The target was a cold shock domain-containing protein from Actinomycetota.

Target sequence: MQGKMLWFNEEKEHGFILTDEGERLYVHRDGFSPGEIPVGRCAHLAVQFEVVEENGERRASGVSAISKDPSPRARRRGASRAAS

Starting minibinder sequence: SAEIDRIITAYFFKMVKEDPKMYESIMSKIKSSSLRREFKRRVESVDVGEAEREFERLLRENPNLSERTIDLLFEGVAGEFLYAQ

Co-folded model of the target and the binder:
């Protein structure tokens, strides 16, 4: 399933996706694929995901960027390293 | 669903329209001038009566829709102005 990030709040550890069908879909930090958690502003970032139902609530799972930014491969690892 | 999201959005702006403290709190946090104008426009244009009736219908038709889920959906709307900048 596809959509675009609306926002992600790092402090609250959640955000929302606007699905291609026009639904606002909740996503928790744990709903992102490894290394795919947004850092900084992510509005309009194209994403793919699965919709799952947990505790009676719909949410996104396995969220990852569709159109990879042109960042070098080292920047993904560098982002982790920059925290040091 | 799209219908739920539309009704939630209208009710969010109805709540803001009826609560001047909430309005000013959100407006003061919106950094983009174009988003502030759009937020103001949405608050001013919302039909309070229709928003309330549609929301009451939504709750009646969706008895399993929890308060927690509704609050998250309201945050989803607010975040488009507060966190998407």
């Amino acid at each position: 399933m596809q959509g675009k990030m609306l926002w992600f709040n790092e402090e609250k550890e959640h955000g929302f996706i606007l699905t291609d069908e026009g639904e606002r879909l909740y996503v928790h930090r744990d709903g992102f694929s490894p290394g795919e958690i947004p850092v900084g502003r992510c509005a309009h970032l194209a994403v793919q995901f699965e919709v799952v139902e947990e505790n009676g609530e719909r949410r996104a799972s396995g969220v990852s960027a569709i159109s990879k930014d042109p960042s070098p491969r080292a920047r993904r690892r560098g982002a982790s390293r920059a925290a040091s | 669903s799209a219908e739920i999201d539309r009704i939630i959005t209208a009710y969010f702006f109805k709540m803001v329209k009826e609560d001047p403290k909430m309005y000013e709190s959100i407006m003061s946090k919106i950094k983009s001038s174009s988003l502030r104008r759009e937020f103001k426009r949405r608050v001013e244009s919302v039909d309070v009566g229709e928003a309330e009736r549609e929301f009451e219908r939504l709750l009646r038709e969706n008895p399993n829709l929890s308060e927690r889920t509704i609050d998250l959906l309201f945050e989803g709307v607010a975040g488009e102005f507060l966190y998407a900048q």

All structures and binding outcomes described here came from computational prediction rather than measurement.

The first variant made the swap D5T in the binder's first helix, where the aspartate lay against the target's E23 and R24 and hydrogen-bonded to the R24 backbone. Predicted affinity was essentially unchanged, so the starting design remained the current lead. Threonine kept the bond and the packing at R24 but left E23, while the binder's S1 gained a backbone hydrogen bond with E23. The loss and the gain may have cancelled.

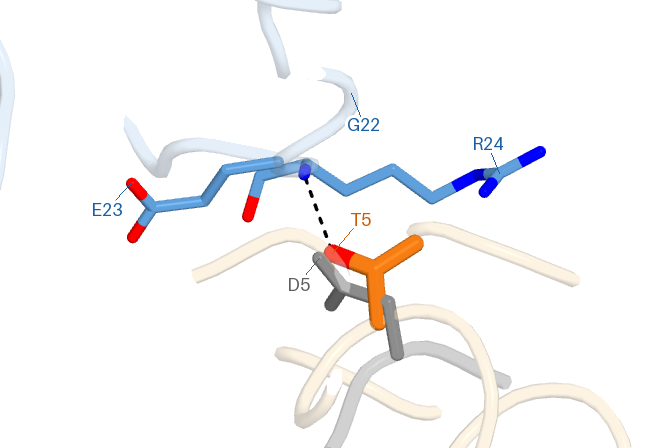
D5T near target G22, E23 and R24, with the old side chain in gray, the new one in orange and target residues in blue. Each close-up shows one of several predicted models, with close polar atoms joined by dashes; some don't hold up in repeat predictions, and the text doesn't count them.

D71K reversed a charge in the binder's fifth helix, at a position with no lasting contact with the target. The variant ranked better and became the current lead. The lysine made no stable contact either, so direct interactions did not explain the gain. A change in longer-range electrostatics or in the stability of the helix was possible.

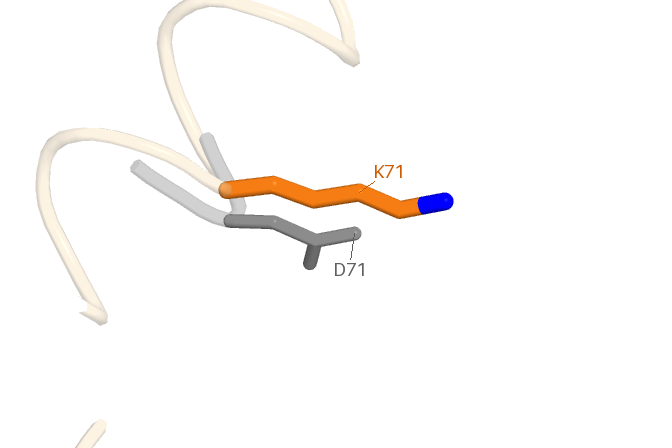
D71K, with no target residue near enough to be shown.

Further along that helix, E80Q neutralized a glutamate that rested on the target's L6 and formed a salt bridge with its R24. Predicted affinity decreased sharply, and the swap was dropped. Glutamine still touched L6 and hydrogen-bonded to R24. Because the two side chains are nearly the same shape, the comparison suggested that the negative charge mattered, and that a neutral hydrogen bond could not replace it.

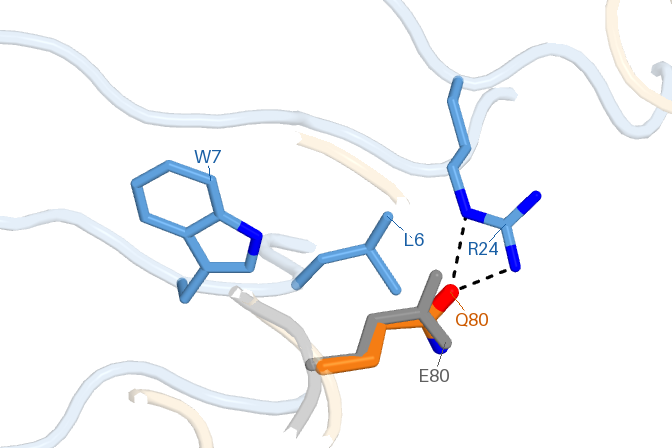
E80Q alongside target L6, W7 and R24.

D5T was then tried on the lead carrying K71, where D5 still touched the target's E23 and R24 and bonded to the R24 backbone. The predicted effect was strongly positive, and this variant became the current lead. As before, T5 held on to R24 and the binder's S1 gained a backbone hydrogen bond with E23, but now the binder's A2 also settled against the target's G22. A closer fit at the binder's N-terminus may have helped, although the contacts did not reveal why this depended on K71. A swap that is neutral in one sequence can matter in another.

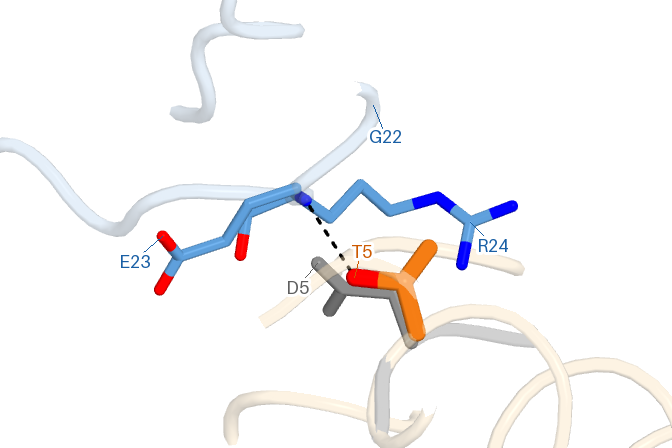
D5T near target G22, E23 and R24, with the previous binder superimposed on the new pose.

L72V shortened a fifth-helix leucine that leaned on the target's Y26. The resulting design was expected to be a weaker binder, so leucine stayed. Valine touched both Y26 and the target's F16, and a close approach of like charges between binder R68 and target R59 disappeared. These apparently helpful changes did not account for the result. One possibility was that valine, which branches close to the backbone, suited the helix less well.

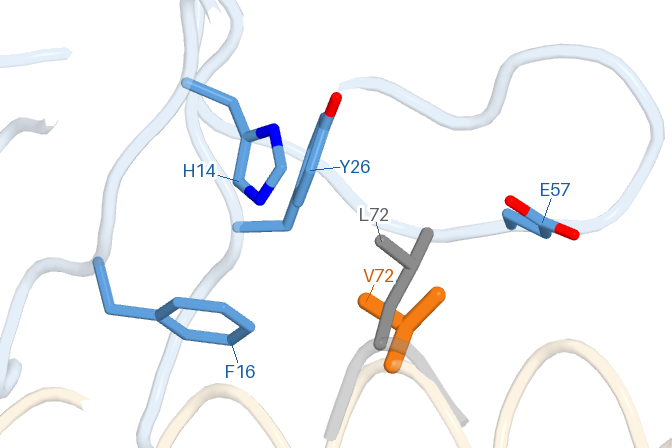
L72V among target H14, F16, Y26 and E57.

With E80K, a positive side chain replaced the binder glutamate that touched the target's L6 and paired with its R24. This variant ranked far worse than the current lead and was discarded. It could not be placed reliably on the target, leaving no new contacts to interpret. Repulsion from R24 was a plausible cause, and together with E80Q the result pointed to a need for negative charge here.

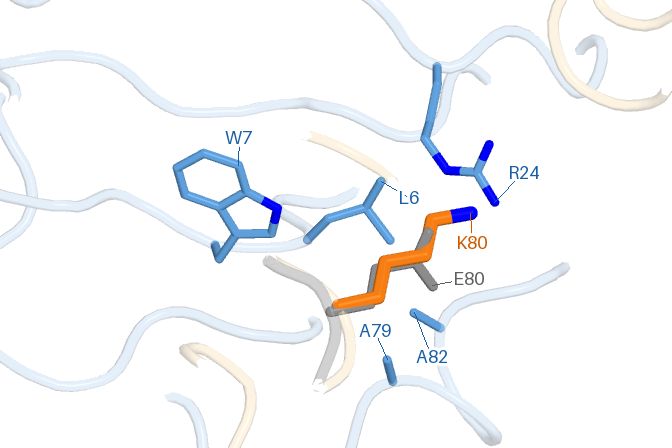
E80K overlaid on the earlier design's pose, with target L6, W7, R24, A79 and A82.

V77Y put an aromatic ring in place of a fifth-helix valine that sat against the target's R24. The predicted effect was strongly negative, and the lead kept its valine. No trustworthy binding arrangement emerged. Aromatic rings can stack favorably on arginine, but there may have been too little room for one at this position.

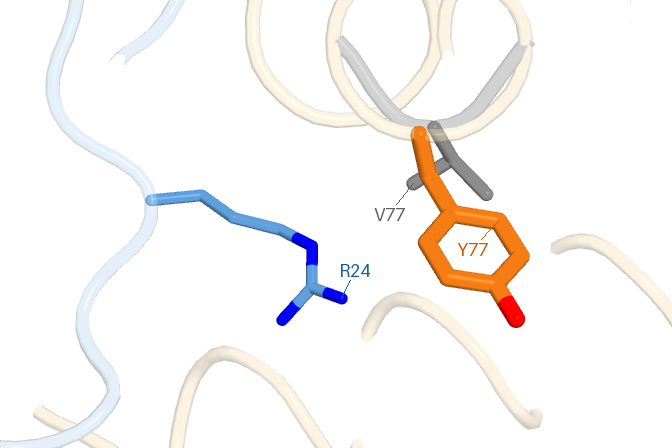
V77Y next to target R24.

V77W exchanged the same valine, still in contact with the target's R24, for tryptophan. Predicted affinity decreased steeply relative to the current lead, and the swap was not kept. The binder's placement was again uncertain. Two large rings giving similar outcomes strengthened the inference that bulk was poorly tolerated here.

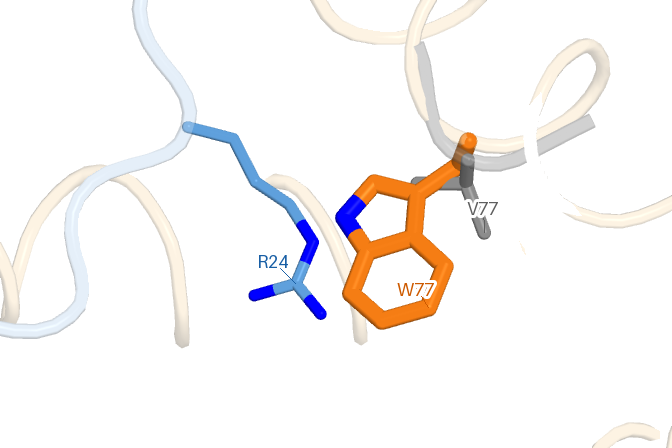
V77W next to target R24.

In the binder's fourth helix, E50L replaced a glutamate that had no persistent contact with the target. The variant ranked about level with the current lead, which was retained. Leucine did not engage the target either, probably explaining why trading a charge for a hydrophobic group mattered so little.

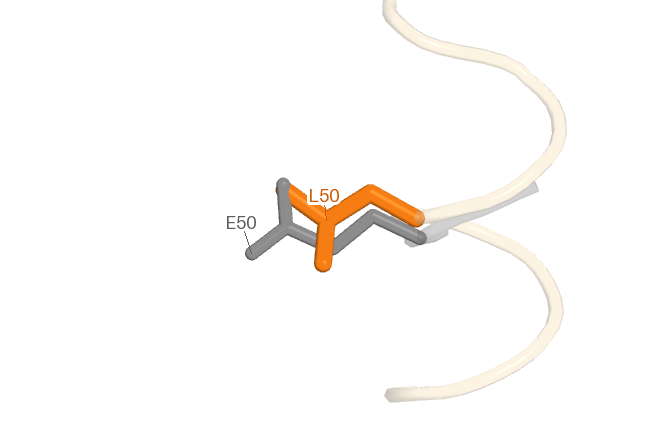
E50L, with no target residue within drawing range.

A84W enlarged an alanine in the binder's C-terminal loop that only grazed the target's L6, W7 and A43. This design was expected to be a much weaker binder and was set aside. Tryptophan did pack against the target's L6, A43 and H44, so the contacts offered no clear explanation. Accommodating the ring might have strained the neighboring interface.

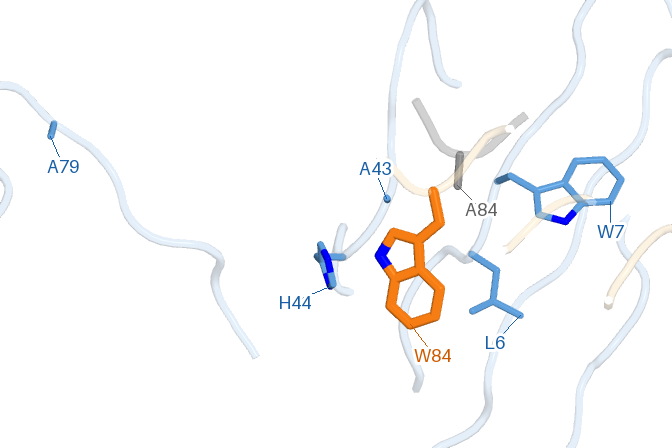
A84W amid target L6, W7, A43, H44 and A79.

G76L added a side chain to a fifth-helix glycine whose backbone hydrogen-bonded to the target's W7. It ranked far worse, leaving the current lead in place. The prediction gave no dependable position for the binder. Glycine lets a helix approach another surface very closely, and leucine probably obstructed that approach.

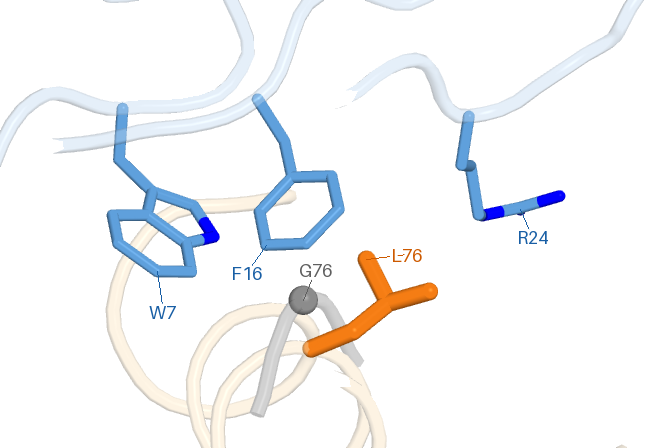
G76L with target W7, F16 and R24.

L73Q introduced a polar amide where a fifth-helix leucine made only glancing contact with the target's F16 and R24. Predicted affinity increased, and the variant became the current lead, carrying Q73 along with T5 and K71. Glutamine lay against R24 and hydrogen-bonded to its backbone. The likely benefit was that a loosely engaged hydrophobic group gave way to one able to satisfy a polar backbone group on the target's strand.

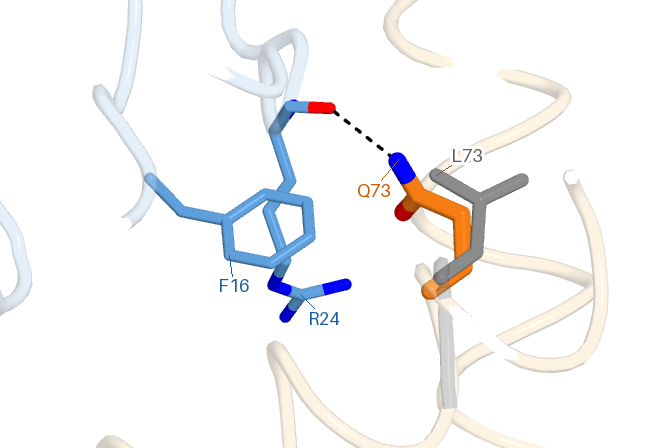
L73Q beside target F16 and R24.

On this lead, V77Q placed glutamine at the binder valine that rested on the target's R24. The predicted effect was neutral, and valine was kept. Q77 both packed against and hydrogen-bonded to R24, and the binder's Q73 gained a further hydrogen bond to that arginine. The flexible side chain apparently fitted where the aromatic rings had not, but the cost of taking polar groups out of water may have offset the new bonds.

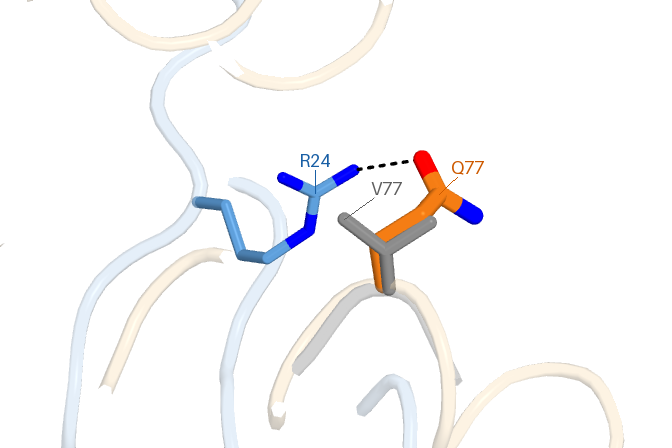
V77Q next to target R24.

G79E put an acidic side chain on a fifth-helix glycine that just brushed the target's W7. Predicted affinity decreased greatly, so glycine remained. E79 packed against W7, but the binder's E75, a helical turn away, lost its packing on the target's W7 and K12 and its hydrogen bond to H14. The new glutamate seemed to have displaced a more useful neighbor, through crowding or charge repulsion.

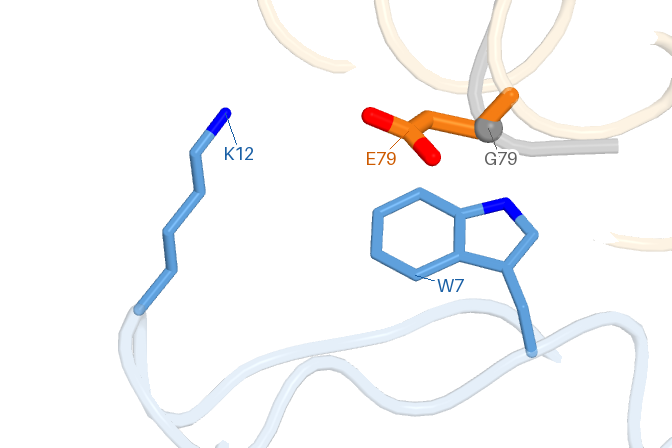
G79E near target W7 and K12.

G76S tried a small polar side chain at the binder glycine whose backbone bonded to the target's W7. The variant ranked worse than the current lead and was not carried forward. Serine preserved that bond, touched the target's F16 and R24, and hydrogen-bonded to R24. Binder L72 also gained contact with target F16, and binder E75 with target H14. However, the hydrogen bonds from binder S1 to target E23 and from binder T9 to target R24 vanished, as did the packing of E75 on target K12. Read with G76L, this suggested that even a small side chain shifted how the binder sat.

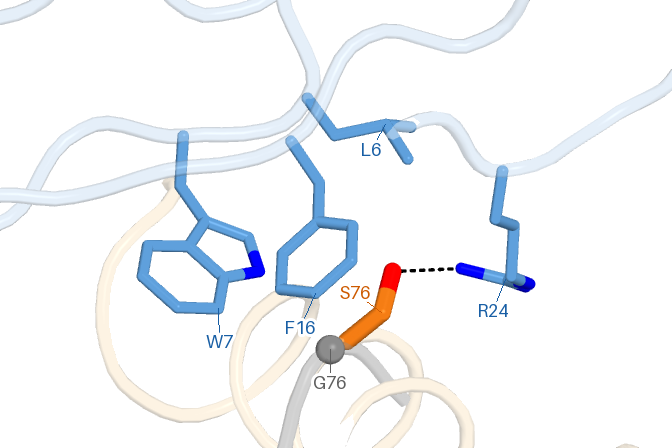
G76S among target L6, W7, F16 and R24.

S33P placed proline in the binder's third helix, at a serine with no consistent target contact. Predicted affinity stayed about the same, and the current lead was unchanged. Proline likewise formed no lasting contact. It often disrupts helices, but any local distortion here apparently had little bearing on the interface.

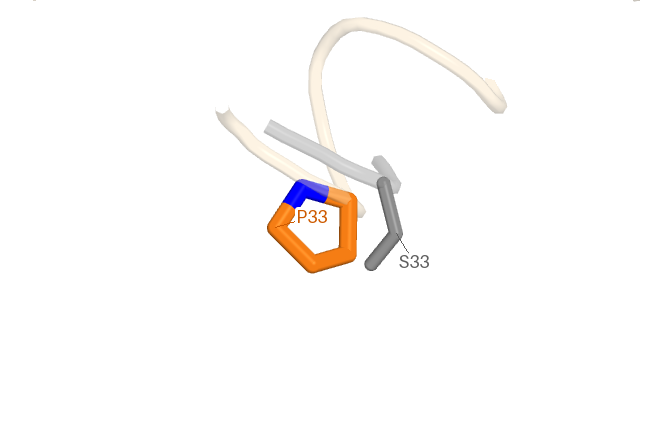
S33P, with no target residue close enough to appear.

The best design overall combined D5T, D71K and L73Q. It was expected to be a much stronger binder than the starting design, and its interface was predicted with confidence.

Final sequence: SAEITRIITAYFFKMVKEDPKMYESIMSKIKSSSLRREFKRRVESVDVGEAEREFERLLRENPNLSERTIKLQFEGVAGEFLYAQ

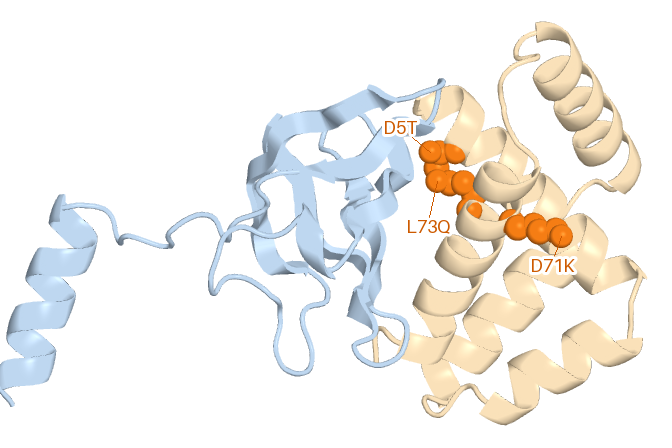
The whole final complex, with the target in pale blue, the binder in pale orange and the side chains changed by D5T, D71K and L73Q as orange spheres.

The predictions favored a binder that surrounded the target's R24 using its first and fifth helices. Threonine at binder position 5 and glutamine at 73 bonded to the arginine's backbone, T9 added a hydrogen bond, and E80 supplied a negative charge for the salt bridge. Position 77 suited a modest side chain, either valine or glutamine. Lysine was preferred over aspartate at 71 despite making no lasting contact, and T5 helped only once it was present.

Along the target's aromatic surface, the predictions favored leucine at binder position 72 against Y26, and glycines at 76 and 79 beside W7. Binder E75 engaged target W7, K12 and H14, binder Y83 lay on W7 and K12, and binder S66 and R68 met target E57, although none of these was tested by a swap. The changes to avoid, on this computed evidence, were neutralizing or reversing the charge at 80, putting large aromatic rings at 77 or 84, shortening 72 to valine, and adding side chains at 76 or 79, even when doing so created new contacts.